Client: My target is a DUF503 domain-containing protein from Pseudomonadota: MPFSRIDNLPEGTLDADVWVAVVSLHLPEAQSLKGRRALVHPIVERAAKAGFAAADLSKGDRWQRAELAFAAVGRPGSGLKDRLSLFVDDLSRDPRLALLDVALEER

My starting minibinder is: SISPEELIEFLKLMLEEVKKGNLPSEEEGYRLFREILKPEDEEEEKMAGRVFSMLYKNLKELYEEMEEEEGEEEEEQ

Predicted complex (target, then binder):
């Protein structure tokens, strides 16, 4: 019974949203690459607790800049976009972080 | 190097399998993830592992929700 139901999956009923937010941050209090990592690590952990994958895309020696990607999948209508948007907006509540740019994309 | 486009590509390929009623194993999924990302040093390897773990958890939860909904599907109309 279970296998026949798998074989009968309705076409197009598995719609899943893929959302990715690419976020650029200014870190005015960071004084080293180690300091940048100390600011980014809690963000990555908060993302995981909220159900988002977080990738640190930051490159080079610009320790007062960080670039992060947050990604998730979910069903349409599950509120995934809104939850991701709220998570990103909440980052600006930390005075050690300044949002420079947010690109939020459905894929 | 890791980019947003690589994350999206991975997720779409995994979702194609989920639409077929299959969730690739964690090992198979991670192998695909690494083939796409091609991590180049230990730092990228560690980040790839963390990112994959969360993405795979997302996919597994979605797959399990689908199985629950499919168990209530009527046979005909």
């Amino acid at each position: 019974m279970p296998f026949s139901r798998i074989d009968n999956l309705p076409e197009g009923t598995l719609d899943a949203d893929v959302w990715v937010a690419v976020v650029s941050l200014h870190l005015p209090e960071a004084q080293s690459l180690k300091g940048r990592r100390a600011l980014v690590h809690p963000i990555v952990e908060r993302a995981a607790k909220a159900g988002f994958a977080a990738a640190d895309l930051s490159k080079g020696d610009r320790w007062q800049r960080a670039e992060l990607a947050f990604a998730a999948v979910g069903r349409p209508g599950s509120g995934l976009k809104d939850r991701l948007s709220l998570f990103v907006d909440d980052l600006s509540r930390d005075p050690r972080l300044a949002l420079l740019d947010v690109a939020l994309e459905e894929r | 190097s890791i980019s947003p486009e690589e994350l999206i590509e991975f997720l779409k390929l995994m979702l194609e399998e989920v639409k077929k009623g299959n969730l690739p194993s964690e090992e198979e999924g991670y192998r695909l993830f690494r083939e796409i990302l091609k991590p180049e040093d230990e730092e990228e390897e560690k980040m790839a592992g963390r990112v994959f773990s969360m993405l795979y958890k997302n996919l597994k939860e979605l797959y399990e929700e689908m199985e629950e909904e499919e168990g209530e599907e009527e046979e005909e109309q």

How does it sit?

Consultant: Its first and third helices cover target strands rich in alanine and valine, including Val18, Val20, Ala53, Ala55, Ala71 and Val73. Binder Asn58 hydrogen-bonds to the target backbone, and binder Glu69 pairs with target Arg75. All structures and outcomes here are computed, not measured, so real binding may differ.

Client: Binder Lys12 hydrogen-bonds to target Arg107's backbone, and Lys19 rests on target Leu14. Is p.Lys12Arg/p.Lys19Arg worth it?

Consultant: Not for binding; no change is expected. Arg19 gains a hydrogen bond to Leu14's backbone while Arg12 only grazes Arg107, so gain and loss may cancel. The starting design remains the incumbent, our best so far.

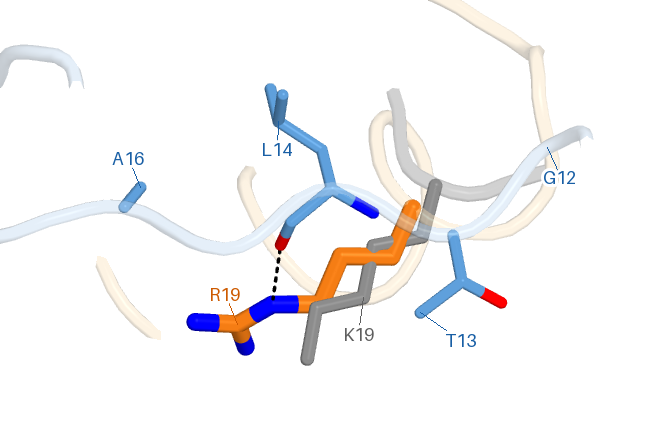
Binder p.Lys19Arg near target Thr13 and Leu14, with the old side chain gray, the new one orange and target residues blue. Dashes in these pictures mark polar contacts in a single prediction; the text follows the consensus of the predictions, so the two can differ.

Client: In the third helix, Met54 touches target Ala48, Gly51, Phe52 and Ala53, and Leu62 touches target Gly74 and Arg75. Does p.Met54Val/p.Leu62Val weaken or strengthen the association?

Consultant: It strengthens it greatly in the prediction, and becomes the incumbent. Val54 keeps the same partners, and Val62 meets target Val73 and Gly74. Binder Leu15 also reaches Val73, and Glu65 reaches Arg75. Shorter side chains may let the helix settle closer, though neither mutation can be credited alone.

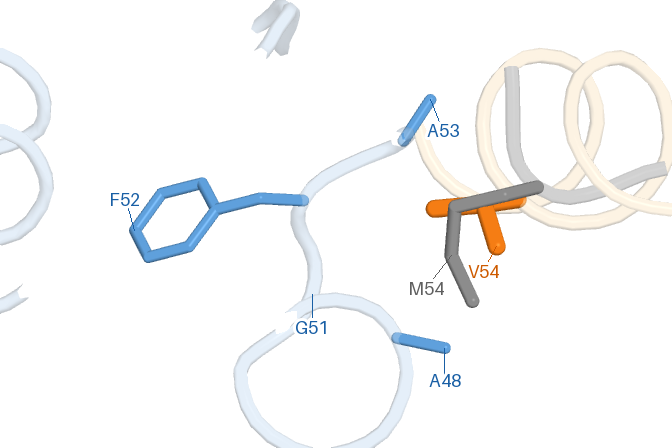
Binder p.Met54Val beside target Ala48, Gly51, Phe52 and Ala53.

Client: Binder Leu55 lies on target Ala53 and Ala71, and Val62 on target Val73 and Gly74. How would you classify p.Leu55Trp/p.Val62Tyr?

Consultant: As strongly affinity-reducing, by prediction. No reliable pose emerges. Two large rings probably cannot fit where the helix runs so close to the target.

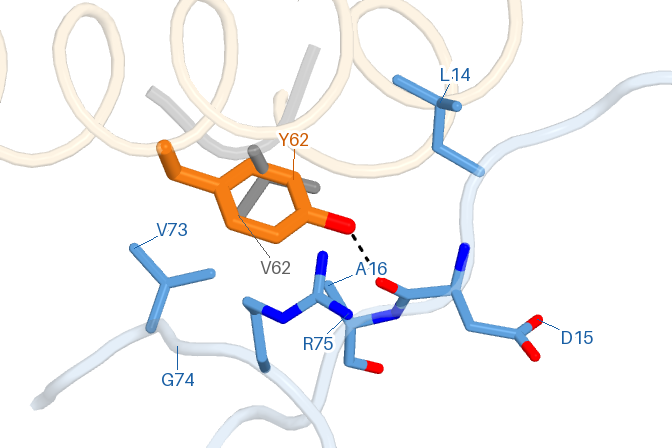
Binder p.Val62Tyr with target Leu14, Val73, Gly74 and Arg75.

Client: Binder Met66 touches target Leu14 and Arg75, while Glu76 has no steady partner. Weaker or stronger with p.Met66Phe/p.Glu76Lys?

Consultant: Neither, as modelled. Phe66 keeps both partners, so this spot seems to have room for a ring. Binder Glu43 gains a salt bridge to target Arg37, but Val62 loses target Val73 and Glu65 loses Arg75. The incumbent stays.

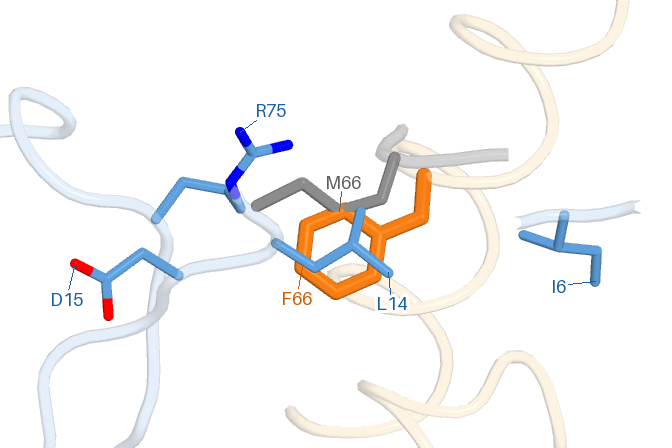
Binder p.Met66Phe near target Leu14 and Arg75.

Client: Binder Lys20 makes no lasting contact, and Val51 sits on target Ala55. Is p.Lys20Ser/p.Val51Ile worse at binding than the incumbent?

Consultant: No, they are predicted to be comparable, so neither mutation is kept. Ile51 adds target Ala54, but binder Met47 loses Ala55 and Leu55 loses target Ala71. The extra carbon seems to redistribute the packing without improving it.

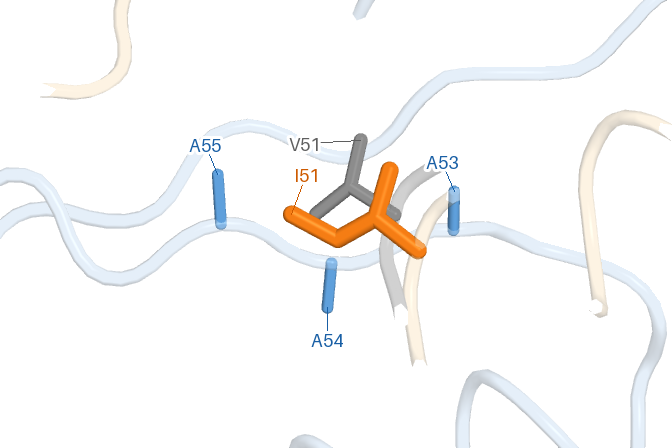
Binder p.Val51Ile against target Ala53, Ala54 and Ala55.

Client: Binder Leu55 covers target Ala53 and Ala71, and Glu72 has no regular contact. Is p.Leu55Phe/p.Glu72Phe better, worse or the same?

Consultant: Much worse, the prediction says, with no dependable pose. Both variants with an aromatic residue at 55 fare badly, which suggests crowding, although each carries a second mutation.

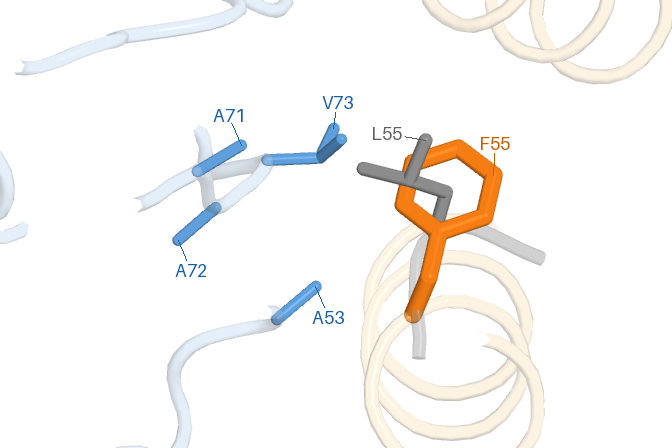
Binder p.Leu55Phe with target Ala53, Ala71, Ala72 and Val73.

Client: Binder Glu69 forms the salt bridge with target Arg75, and Glu73 holds nothing steadily. Is p.Glu69Asp/p.Glu73Asn worth making?

Consultant: Not for binding, which is expected to stay level. Asp69 keeps the bridge and Asn73 stays unengaged, so either acid length appears to serve at 69. The incumbent stands.

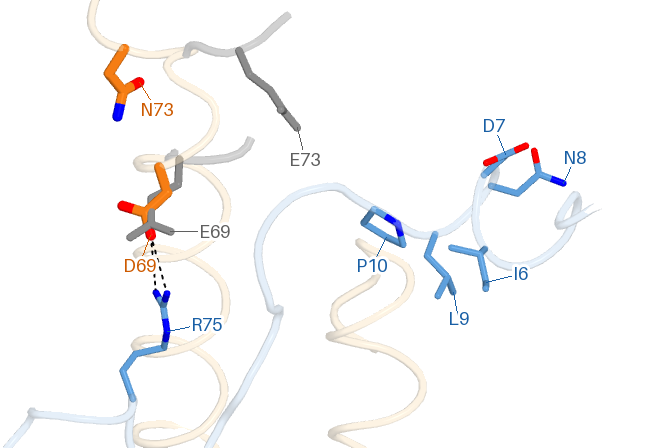
Binder p.Glu69Asp/p.Glu73Asn with target Arg75 and the stretch from Ile6 to Pro10.

Client: Binder Ile2, in the opening loop, touches target Ala55, and Val54 fits against target Ala48 and Gly51 through Ala53. Does p.Ile2Leu/p.Val54Tyr weaken or strengthen binding?

Consultant: It weakens predicted binding sharply, leaving no trustworthy pose. I suspect tyrosine is too bulky for that shallow site, though the mutation at 2 may contribute.

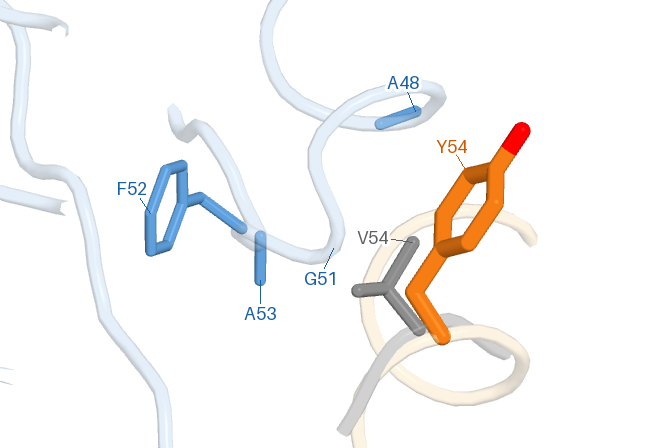
Binder p.Val54Tyr, laid onto the earlier design's pose, with target Ala48, Gly51, Phe52 and Ala53.

Client: Binder Leu11 contacts target Val18, and Leu55 contacts target Ala53 and Ala71. Is p.Leu11Ala/p.Leu55Met affinity-enhancing, affinity-reducing or neutral?

Consultant: Affinity-reducing, by a wide computed margin. Both new residues keep those partners, and binder Glu65 loses target Arg75, which hardly explains so large a drop. Alanine may bury too little surface, or flexible methionine may fit less snugly.

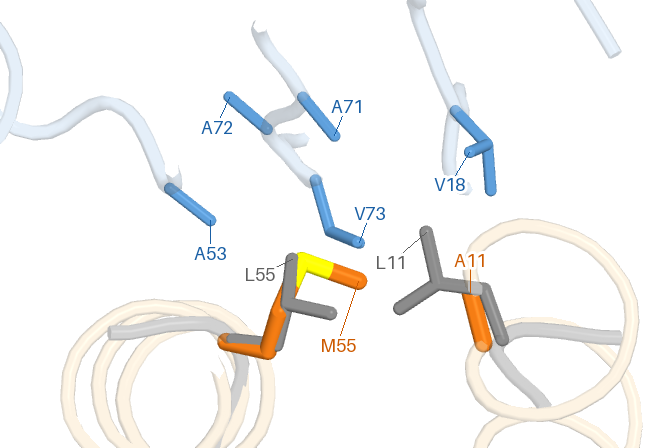
Binder p.Leu11Ala/p.Leu55Met with target Val18, Ala53, Ala71 and Val73.

Client: Binder Ile2 rests on target Ala55, and Arg50 just brushes target Val44. Weaker or stronger with p.Ile2Thr/p.Arg50Tyr?

Consultant: Far weaker, as modelled, and the binder shifts. Thr2 meets target Leu57 and Tyr50 meets target Glu45. Binder Met47 and Val51 leave target Ala55, and Leu55 leaves Ala71. New contacts, including a salt bridge from binder Glu5 to target Arg107, apparently cannot replace that central packing.

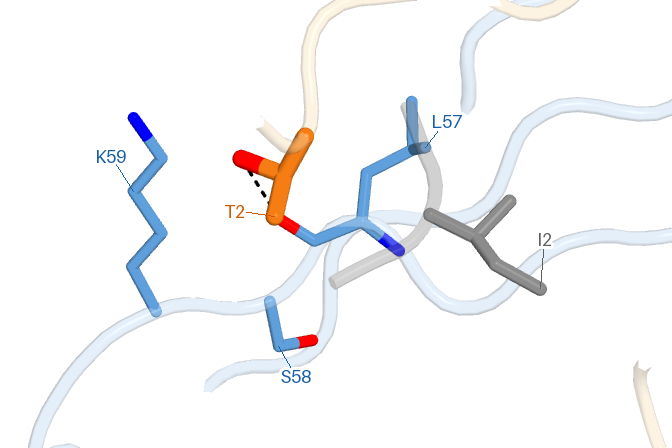
Binder p.Ile2Thr near target Leu57, Ser58 and Lys59, with the old binder laid onto the new pose.

Client: Binder Pro4 nestles against target Val22 and Leu57, and Val54 against target Ala48 and Gly51 through Ala53. Is p.Pro4Thr/p.Val54Ile worse than the incumbent?

Consultant: Yes, it is predicted to be far worse. The pose moves, Thr4 meets target Val20 instead, and Ile54 misses Gly51. Binder Asn58 loses its hydrogen bond to Gly51, and Leu55 loses target Ala71. Isoleucine may prop the helix away, or proline may be needed to seat the first helix.

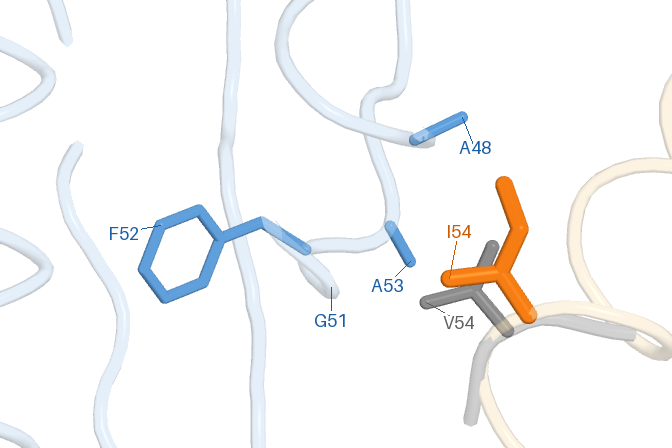
Binder p.Val54Ile beside target Ala48, Gly51, Phe52 and Ala53.

Client: Binder Leu59 leans on target Val73, while binder Glu73 has no stable partner. Is p.Leu59Val/p.Glu73Met better, worse or the same?

Consultant: Much worse in the prediction. Val59 scarcely reaches target Val73, and Met73 finds no steady contact. Binder Met47 and Val51 lose target Ala55, and Leu55 loses Ala71. Position 59 probably needs leucine's reach, so shortening is no general rule.

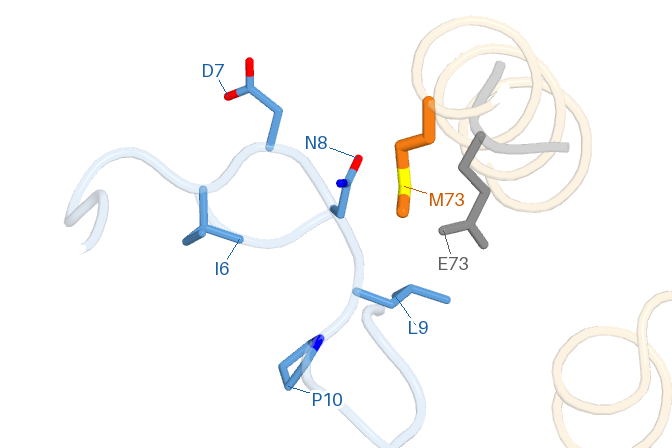
Binder p.Glu73Met near target Ile6 through Pro10.

Client: Binder Asn58 hydrogen-bonds to the backbone of target Gly51 and Val73, and Glu76 is unengaged. Is p.Asn58Leu/p.Glu76Gly worth it?

Consultant: Probably not; binding is predicted to fall steeply, and no convincing pose remains. Leucine is similar in size, but its side chain cannot hydrogen-bond, so it would likely bury those backbone groups without a partner.

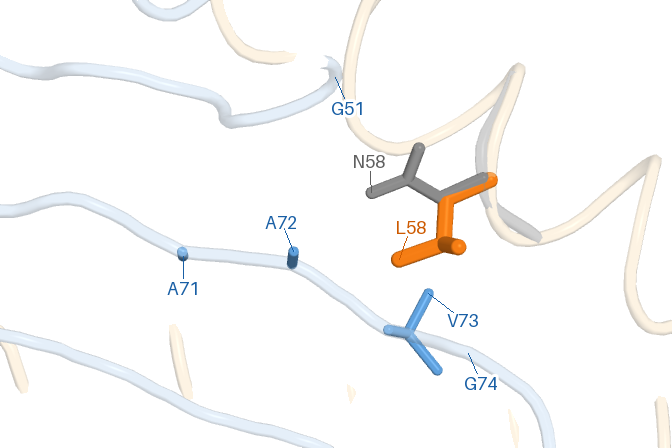
Binder p.Asn58Leu, laid onto the earlier design's pose, with target Gly51 and Ala71 through Gly74.

Client: Binder Ser3 skims target Leu57, and Met47 lies on target Ala55 and Asp56. Does p.Ser3Asp/p.Met47Val weaken or strengthen the association?

Consultant: It weakens it greatly, as computed. Neither new residue keeps a steady contact. Valine is probably too short to reach the strand from 47, though the added charge at 3 could also matter.

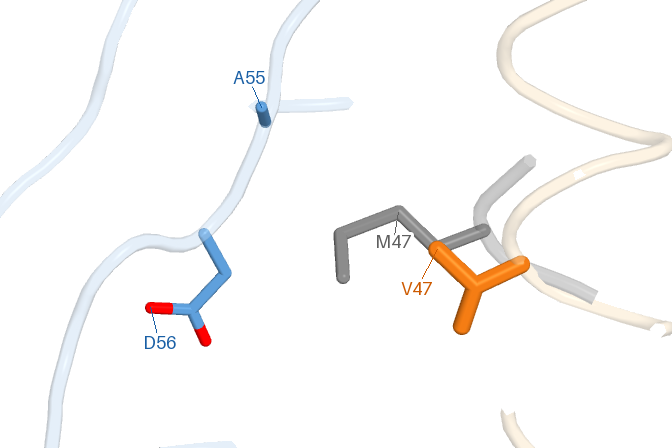
Binder p.Met47Val with target Ala55 and Asp56.

Client: Binder Met47 touches target Ala55 and Asp56, and Val51 touches Ala55. How would you classify p.Met47Gln/p.Val51Ile?

Consultant: As affinity-enhancing in the prediction, and it becomes the incumbent. Gln47 hydrogen-bonds to Asp56's backbone, Ile51 spans target Ala53 through Ala55, and binder Pro4 adds target Ala69. Ile51 brings no predicted gain when paired with Ser20, so the benefit probably comes from glutamine, which offers length and a polar tip, or from the two together.

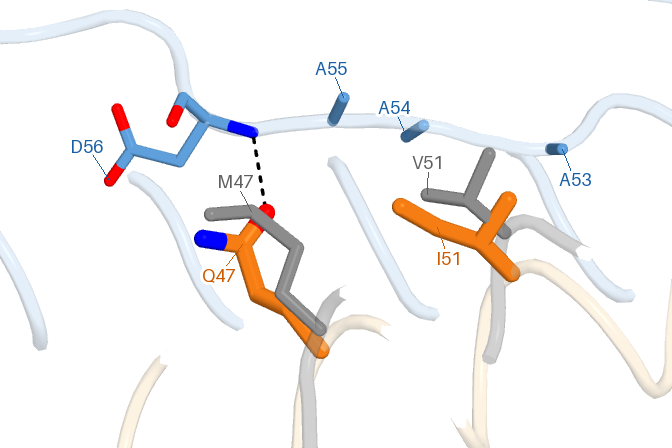
Binder p.Met47Gln/p.Val51Ile along target Ala53 through Asp56.

Client: Binder Glu5 has no consistent contact, and Lys19 lightly touches target Leu14 and Asp15. Weaker or stronger with p.Glu5Asp/p.Lys19Glu?

Consultant: Neither is expected. Asp5 gains a salt bridge to target Arg107, but Glu19 sits near the like charge of Asp15, and binder Leu11 loses target Val18. These effects may offset one another, and the incumbent stays.

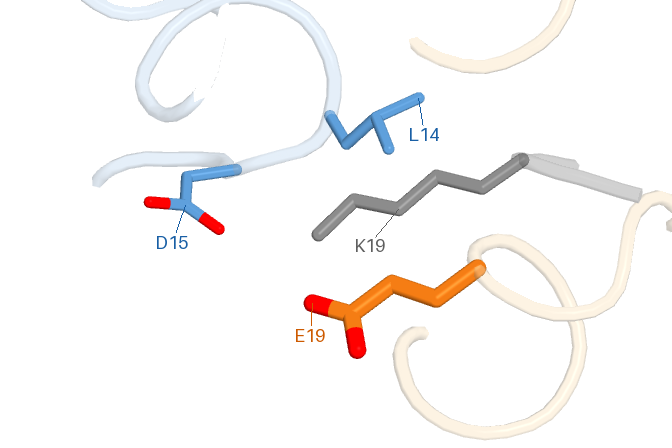
Binder p.Lys19Glu near target Leu14 and Asp15.

Client: Binder Leu7 grazes target Ala55 and Ala71, and Glu76 has no fixed partner. Is p.Leu7Ile/p.Glu76Asn worse than the incumbent?

Consultant: No, they are comparable as modelled. Ile7 grazes the same alanines and Asn76 stays free, while binder Pro4 loses target Val22 and Leu11 loses target Val73. Neither mutated position seems to bear much of the interface, and the incumbent stays.

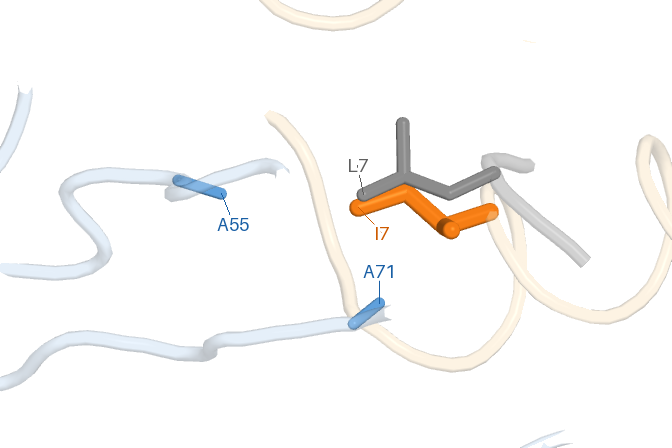
Binder p.Leu7Ile near target Ala55 and Ala71.

Client: Which design comes out best overall?

Consultant: The one carrying p.Met47Gln/p.Val51Ile/p.Met54Val/p.Leu62Val. It has a confidently modelled interface and is predicted to bind far better than the start. Its sequence is: SISPEELIEFLKLMLEEVKKGNLPSEEEGYRLFREILKPEDEEEEKQAGRIFSVLYKNLKEVYEEMEEEEGEEEEEQ

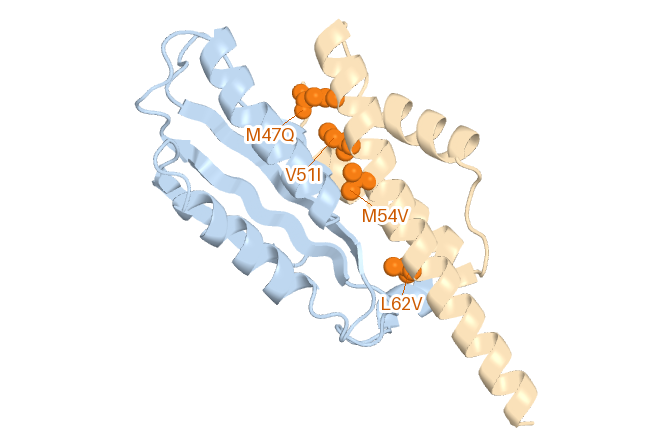
The final complex, target pale blue and binder pale orange, with side chains that differ from the start as orange spheres.

Client: So what does this target want from a binder?

Consultant: The predictions favor closely fitted aliphatic side chains over its alanine- and valine-rich strands. On the binder, that means compact valines at 54 and 62, isoleucine or valine at 51, and leucines at 55 and 59, with Pro4, Ile8, Leu11 and Leu15 packing from the first helix.

They also favor polar groups that meet the target backbone: binder Asn58 to Gly51 and Val73, and Gln47 to Asp56. An acid at binder position 69 suits target Arg75. Extra salt bridges at the rim bring no evident gain.

Since the mutations come in pairs, individual blame is uncertain, but the predictions argue against aromatic rings at binder positions 54, 55 and 62, against shortening 11, 47 or 59, and against removing the amide at 58.